Designing a minibinder against a phage tail assembly chaperone-like domain

The target is a phage tail assembly chaperone-like domain-containing protein from Ketogulonicigenium vulgare. The site comprises one face of a helix, acidic at its start and rich in alanine, and the C-terminal loop.

Target sequence: MTVVNIEIRDAAGTVLNRIAVEESDAPQFVPEGGSFAVLGAASAAMDGLRAERDRRLAASDRYVLPDYPQSDEARVAWLAYRQALRDLPEATADPAQLVWPAGPG

Starting binder, 84 residues: SKKEKVIERLELDLDLYEESFNIAKKKGLPLDVGKIEEVIKKWRELIEEMKDNPDKLEEILEKYKGSVSPFVYSMVKSTMEQIL

Predicted starting complex, target first:
């Protein structure tokens, strides 16, 4: 099981997109008459995403401490933000074009 | 479009906030439920107006600055800066 970067082309040969997908899933992204090509493994880009996500989780640790002085509505916002960060690797098809969850602070 | 992506992201952020609120309530955290429901209401109003007028996102955000929680304003502004 390997996540790879692929290049998708339409029937005319025009590059439509470059995405990171599990290799076995790649055919389902190809339009009628089009094609795809495997460019290489995507594991390094995903490692970078996970490392930065982990840094952002660590930077927000204090906001989920039980005694951190903040409003209840802000506390819920930090819980939601951190959940978005934890979900991010599974939600991201192209780590290079990733939009990061916005922090509440 | 980039503006549609902003709105889509804001809807996901609100959905996750509501989910996190519900989980925190189930776990017994003592929360000011009325205040949080007010925050959710104003956040949804902001998103709905943006959906109706996607070419005016910055104008609408600034209109809501006094109505939404400061953290909502900060999160929405940061999202717009990142995507737009």
């Amino acid at each position: 099981m390997t996540v790879v970067n692929i290049e998708i082309r339409d029937a005319a040969g025009t590059v439509l997109n470059r995405i990171a997908v599990e290799e076995s899933d790649a055919p389902q992204f190809v339009p009628e008459g089009g094609s795809f090509a495997v460019l290489g493994a995507a594991s390094a880009a995903m490692d970078g995403l996970r490392a930065e996500r982990d840094r952002r989780l660590a930077a927000s640790d204090r906001y989920v401490l039980p005694d951190y002085p903040q409003s209840d509505e802000a506390r819920v916002a930090w819980l939601a933000y951190r959940q978005a960060l934890r979900d991010l690797p599974e939600a991201t098809a192209d780590p290079a074009q990733l939009v990061w969850p916005a922090g509440p602070g | 479009s980039k503006k549609e992506k902003v709105i889509e992201r804001l809807e996901l952020d609100l959905d996750l906030y509501e989910e996190s609120f519900n989980i925190a309530k189930k776990k017994g955290l003592p929360l000011d439920v009325g205040k949080i429901e007010e925050v959710i209401k104003k956040w949804r109003e902001l998103i709905e107006e943006m959906k109706d007028n996607p070419d005016k996102l910055e104008e609408i955000l600034e209109k809501y600055k006094g109505s939404v929680s400061p953290f909502v304003y900060s999160m929405v502004k940061s999202t717009m800066e990142q995507i737009l």

All structures and outcomes here are model predictions, with no experimental testing behind them.

At the start, the binder's first helix lies along the target helix, its second helix and the preceding loop meet target Asp72 and Glu73, and its fourth helix reaches the target's C-terminal loop. All mutations are in the binder. Each trial is compared with the template, the best design so far.

Trial 1. What do Ile36→Asp in helix 2 and Phe71→Leu in helix 4 do?

Result: The pair is predicted to be severely damaging, leaving no reliable pose. In the template, Ile36 rests against target Asp72 and Glu73, while Phe71 spans target Glu73, Ala74, Ala77 and Pro104. Aspartate would put negative charge beside two acids, and leucine offers less surface than the ring. Either could be responsible.

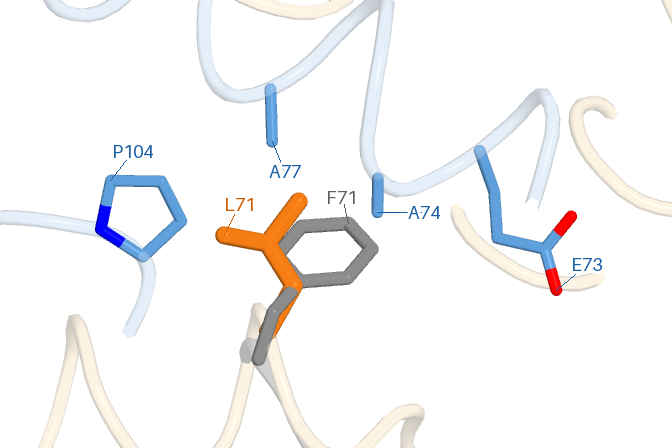
Phe71→Leu overlaid on the template's pose near target Glu73, Ala74, Ala77 and Pro104, with the old side chain gray, the new one orange and target residues blue. Here and below, any dashes link polar atoms that lie close in one sampled model; the text counts only contacts that most of the models share.

Trial 2. How does Ile36→Ala fare with Gln82→Phe in helix 4?

Result: The variant is a far poorer predicted binder and cannot be placed with confidence. Alanine removes most of the side chain that meets target Asp72 and Glu73. Gln82 lies against target Val99 and Trp100 and hydrogen-bonds to the Trp100 backbone, a bond phenylalanine's side chain cannot make.

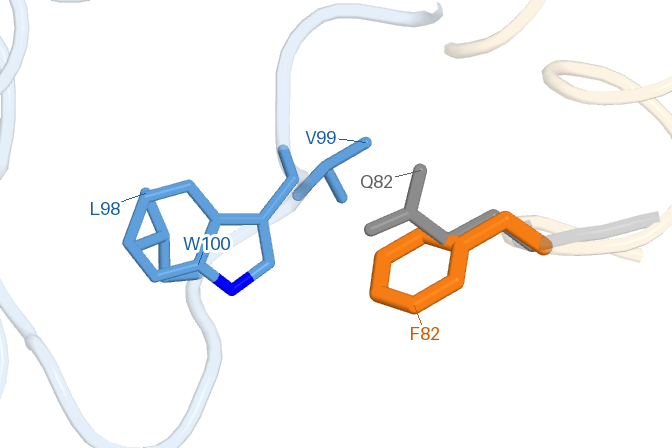
Gln82→Phe overlaid on the template's pose beside target Leu98, Val99 and Trp100.

Trial 3. What follows from Leu16→Asn in helix 1 and Leu29→Ile in the loop after it?

Result: These mutations are predicted to be tolerated, with little change, and the template stays. Leu16 covers target Ala80, Gln83 and Ala84, whereas asparagine only grazes the two alanines. Position 29 loses a faint contact with target Arg75. Neither leucine's packing appears essential.

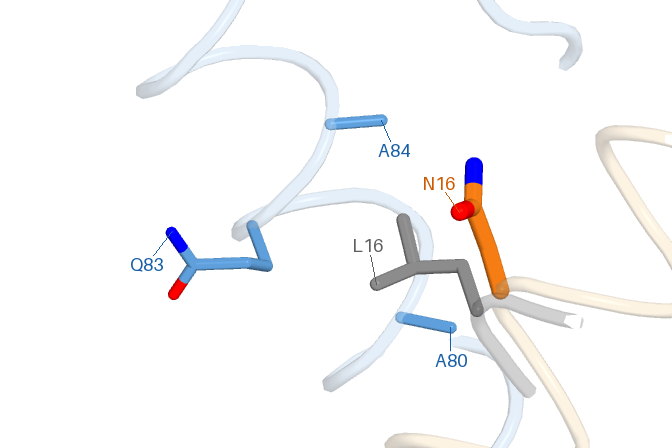
Leu16→Asn beside target Ala80, Gln83 and Ala84.

Trial 4. What about Leu31→Thr, in the same loop, with Gln82→Tyr?

Result: Heavy damage is predicted, and no dependable pose emerges. Leu31 sits against target Asp72 and Val76, which the shorter, more polar threonine may cover less well. Tyrosine can form hydrogen bonds, but its hydroxyl is probably misplaced for the target Trp100 backbone.

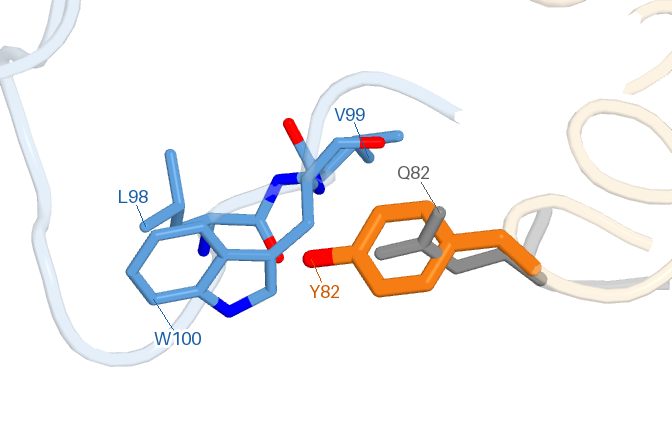
Gln82→Tyr overlaid on the template's pose beside target Leu98, Val99 and Trp100.

Trial 5. What happens with Asp32→Met in the loop and Ser74→Thr in helix 4?

Result: This is a much poorer predicted binder. Yet position 32 keeps its backbone hydrogen bond to target Asp72, position 74 still brushes target Gly103, Pro104 and Gly105, and binder Ser20 gains a hydrogen bond to the target Ala80 backbone. The contacts do not explain the loss.

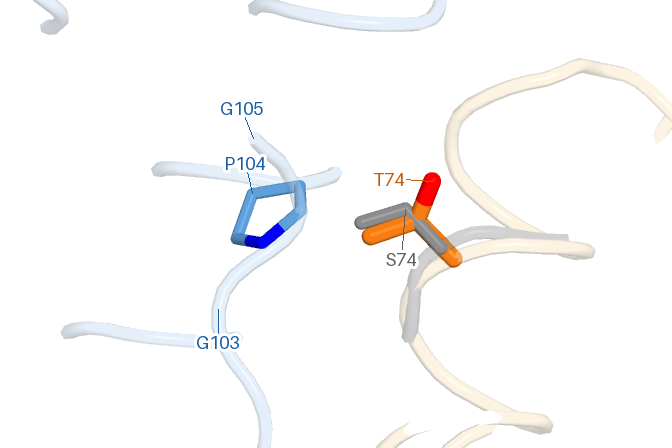
Ser74→Thr beside target Gly103, Pro104 and Gly105.

Trial 6. How does Ala24→Glu in helix 1 combine with Ser74→Leu?

Result: The combination is predicted to be highly damaging, and its placement is uncertain. Ala24 only skims target Leu79, and Ser74 the target's last three residues. Larger side chains might crowd these margins, but such light contacts offer no firm explanation.

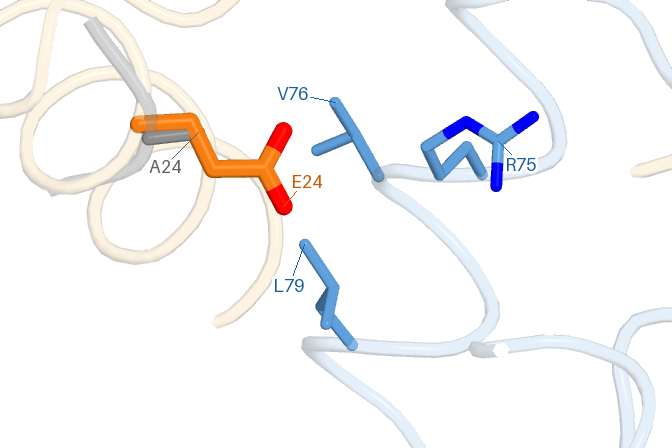
Ala24→Glu overlaid on the template's pose near target Arg75, Val76 and Leu79.

Trial 7. What is the effect of Ser20→Glu in helix 1 with Ile36→Val?

Result: A far poorer predicted binder results, with no trustworthy pose. Ser20 lies against target Ala80, where glutamate adds length and charge. Valine keeps isoleucine's branching but has one carbon fewer to offer target Asp72 and Glu73. This trial alone cannot separate the two effects.

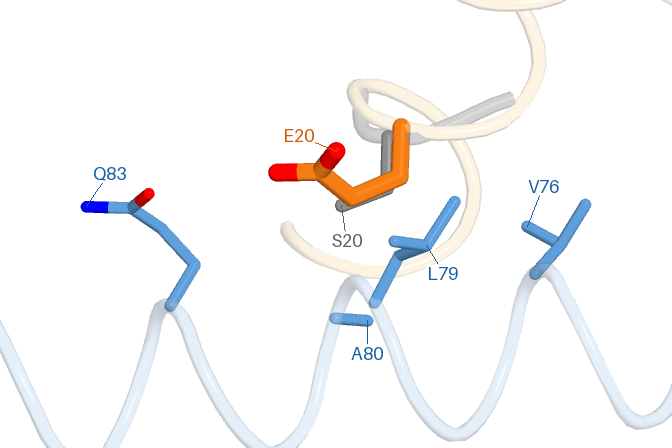
Ser20→Glu overlaid on the template's pose near target Val76, Leu79, Ala80 and Gln83.

Trial 8. How do Arg9→Pro in helix 1 and Lys35→Asp in helix 2 fare?

Result: They are predicted to be very damaging, and the complex has no settled arrangement. Arg9 hydrogen-bonds to the target Val99 backbone; proline cannot do so and tends to break helices. Lys35 lies against target Glu73, so aspartate would replace an opposite charge with a like one.

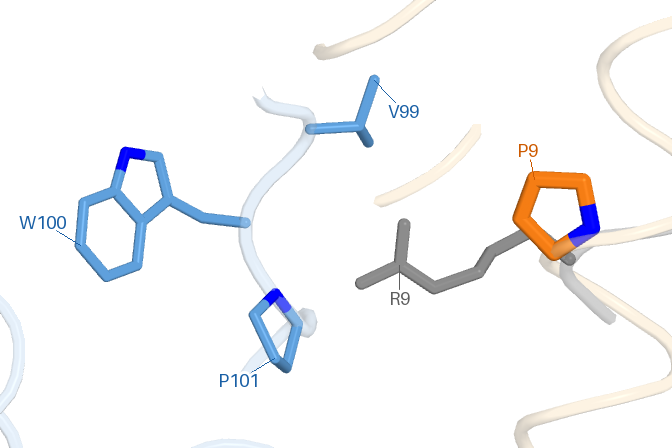
Arg9→Pro overlaid on the template's pose beside target Val99, Trp100 and Pro101.

Trial 9. What do Leu16→Ile and Phe21→Met, both in helix 1, do?

Result: The design becomes a much poorer predicted binder, without a credible pose. Leu16 meets target Ala80, Gln83 and Ala84, while Phe21 has only a glancing contact with target Val76. Since asparagine was tolerated at 16, lost target packing seems an unlikely cause. Isoleucine's branching close to the backbone, or removal of the ring, may instead disturb the binder itself.

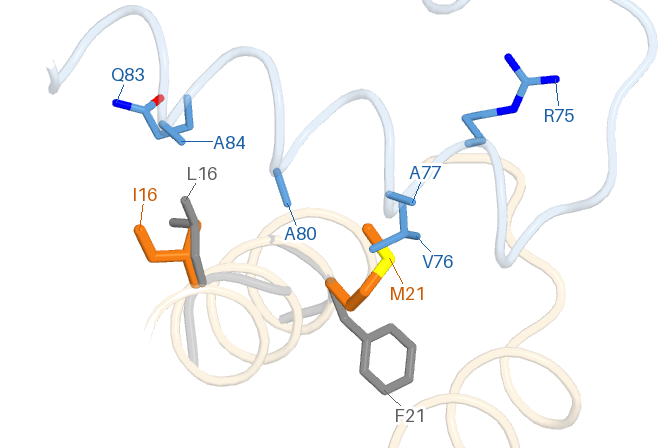
Leu16→Ile and Phe21→Met overlaid on the template's pose near target Val76, Ala77, Ala80, Gln83 and Ala84.

Trial 10. What happens when Ser74→Leu accompanies Gln82→Ile?

Result: The variant is a poorer predicted binder. Ile82 loses the hydrogen bond to target Trp100 and makes only light contact with it and Val99. Leu74 just grazes target Pro104, and binder Met75 loses its contact with target Ala102. A looser hold on the C-terminal loop plausibly explains the decline. Because Leu74 permits a pose here, suspicion in trial 6 shifts toward Glu24.

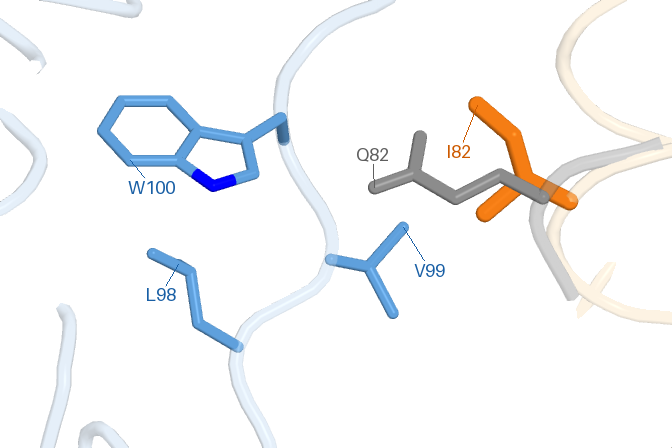
Gln82→Ile beside target Leu98, Val99 and Trp100.

Trial 11. What comes of pairing Ser20→Glu with Leu31→Ile?

Result: This pair is predicted to be advantageous and is carried into a new template. Glu20 reaches target Leu79 as well as Ala80, probably through the nonpolar stem of its side chain. Ile31 keeps target Asp72 but gives up Val76, and binder Leu16 loses target Ala80. The extra reach at 20 may drive the gain, though neither mutation is isolated. Glutamate can evidently fit here, which points toward Val36 as the problem in trial 7.

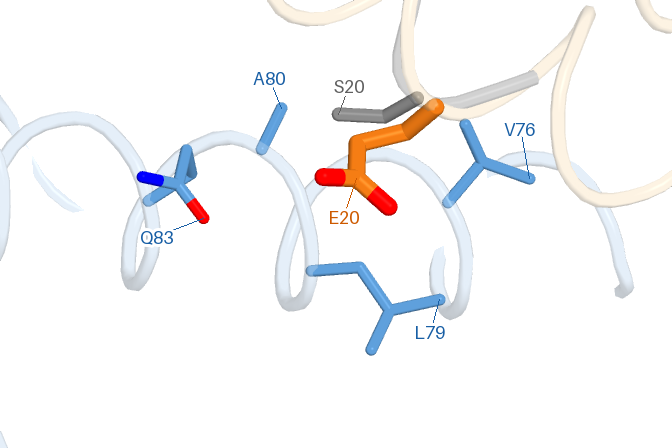
Ser20→Glu beside target Val76, Leu79, Ala80 and Gln83.

Trial 12. How does the design respond to Asp32→Pro and Ile36→His?

Result: Severe damage is predicted, with no convincing pose. The backbone of Asp32 hydrogen-bonds to target Asp72, and proline lacks the amide hydrogen needed to donate such a bond. Histidine puts a flat, polar ring where Ile36 fits against target Asp72 and Glu73. Both changes could unsettle the same patch.

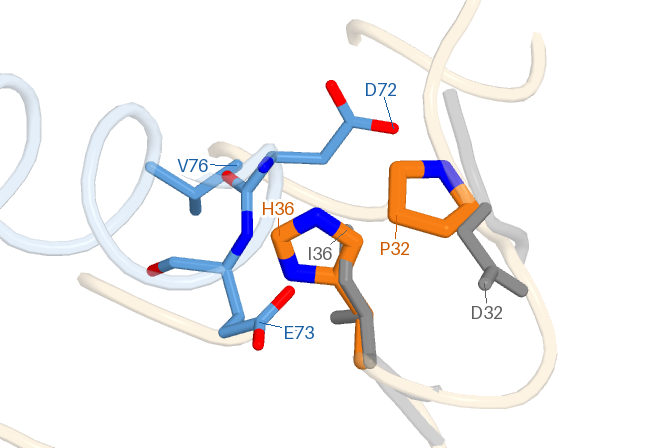
Ile36→His and Asp32→Pro overlaid on the template's pose near target Asp72, Glu73 and Val76.

Trial 13. What do Arg9→Gln and Ser74→Asn do together?

Result: The predicted effect is about neutral, so the template is unchanged. Arg9 now lies against target Val99 and Pro101, and glutamine retains only Val99. Position 74 stays marginal, brushing target Pro104 and Gly105 instead of Gly103 and Gly105. Contact with target Ala80 passes from binder Tyr17 to Leu16. A positive charge at 9 seems dispensable.

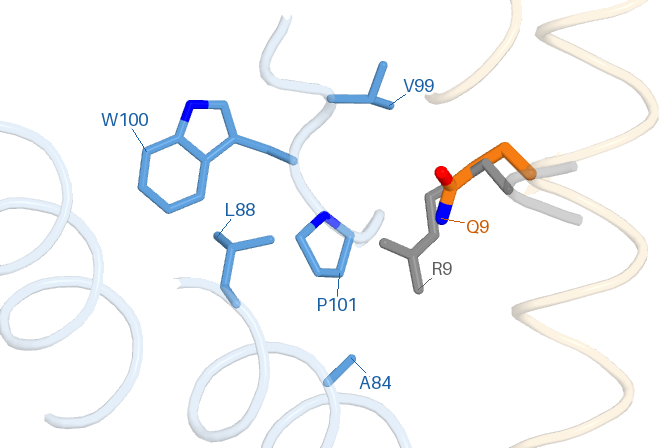
Arg9→Gln near target Ala84, Leu88, Val99, Trp100 and Pro101.

Trial 14. What about Arg9→Met with Glu20→Ala?

Result: This variant is a far poorer predicted binder whose position is unresolved. Alanine is probably too short to span target Leu79 and Ala80 as Glu20 does. Methionine removes the polar tip near target Val99 and Pro101 that both arginine and glutamine provide. The small serine supported a pose at 20, so shortening alone may not be the cause.

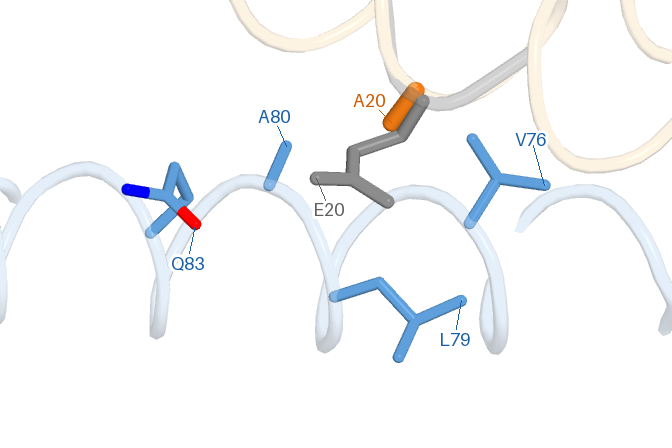
Glu20→Ala overlaid on the template's pose near target Val76, Leu79, Ala80 and Gln83.

Trial 15. How do Ile23→Lys in helix 1 and Ser69→Glu, in the loop before helix 4, fare?

Result: The outcome is a better predicted binder, and both mutations enter the template. Neither original residue touches the target consistently. Lys23 now brushes target Gln83, Glu69 sits near the like charge of target Glu73, and binder Tyr17 loses target Ala80. These contacts do not account for the gain, which might arise within the binder.

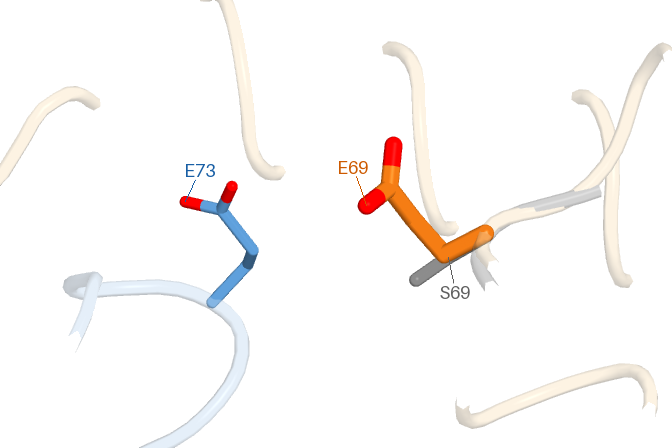
Ser69→Glu near target Glu73.

Trial 16. What follows from Ile36→His with Ser74→Asn?

Result: The mutations are predicted to be strongly damaging, leaving the pose in doubt. Ser74 merely skims target Gly105, and asparagine was tolerated there in trial 13. Replacing the isoleucine that fits against target Asp72 and Glu73 is therefore the likelier cause.

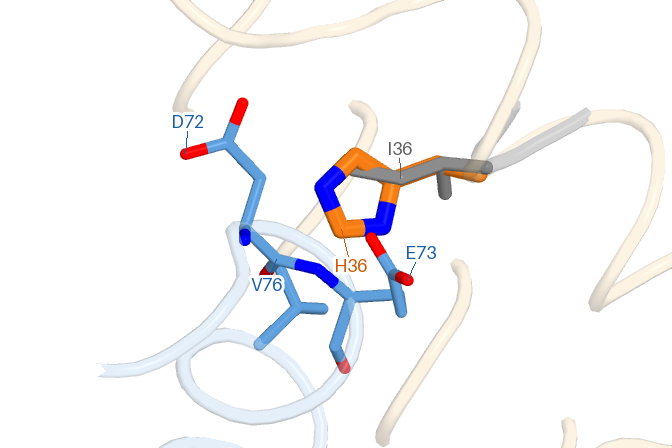
Ile36→His overlaid on the template's pose near target Asp72, Glu73 and Val76.

Trial 17. What happens with Leu29→Glu and Ile36→His?

Result: The variant is a much poorer predicted binder, again lacking a reliable pose. Leu29 makes no lasting target contact, although a charge there could disturb its loop. Histidine at 36 has now accompanied a large loss with each of its partners, suggesting a poor fit against target Asp72 and Glu73.

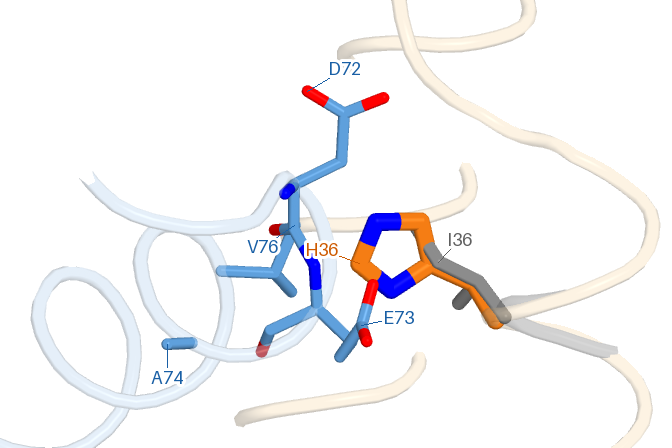
Ile36→His overlaid on the template's pose near target Asp72, Glu73, Ala74 and Val76.

The best design comes from trial 15 and carries Ser20→Glu, Ile23→Lys, Leu31→Ile and Ser69→Glu. It is a far better predicted binder than the start, with a confidently modelled interface.

Final sequence: SKKEKVIERLELDLDLYEEEFNKAKKKGLPIDVGKIEEVIKKWRELIEEMKDNPDKLEEILEKYKGSVEPFVYSMVKSTMEQIL

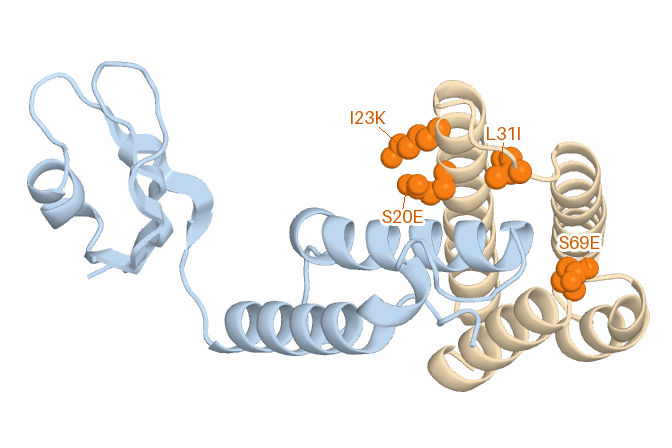
The whole final complex, with the target pale blue, the binder pale orange and side chains that differ from the start as orange spheres.

The predictions favor a binder that covers the target's acidic Asp72 and Glu73 with closely fitting, largely nonpolar side chains. Binder Ile36 appears most sensitive, since every variant with aspartate, alanine, valine or histidine there fares far worse, although always with a second mutation. Around it, the favored design has Ile31, Lys35, Val39 and a backbone hydrogen bond from Asp32.

Along the target helix, it keeps aromatic Tyr17, which hydrogen-bonds to the target Glu73 backbone and covers Val76 and Ala77, and Phe71, which bridges to target Pro104. Long-chained Glu20 reaches target Leu79 and Ala80. At the target's C-terminal loop, the predictions favor Gln82, with its amide bonded to the Trp100 backbone, supported by hydrophobic Met75 and Ile83 and a long polar residue at 9. Lys23 and Glu69 are favored as a pair, for unclear reasons.

The changes to avoid, as far as paired mutations can show, are replacing Ile36, putting aromatic or aliphatic side chains at 82, introducing proline at 9 or 32, and placing aspartate at 35, directly against target Glu73.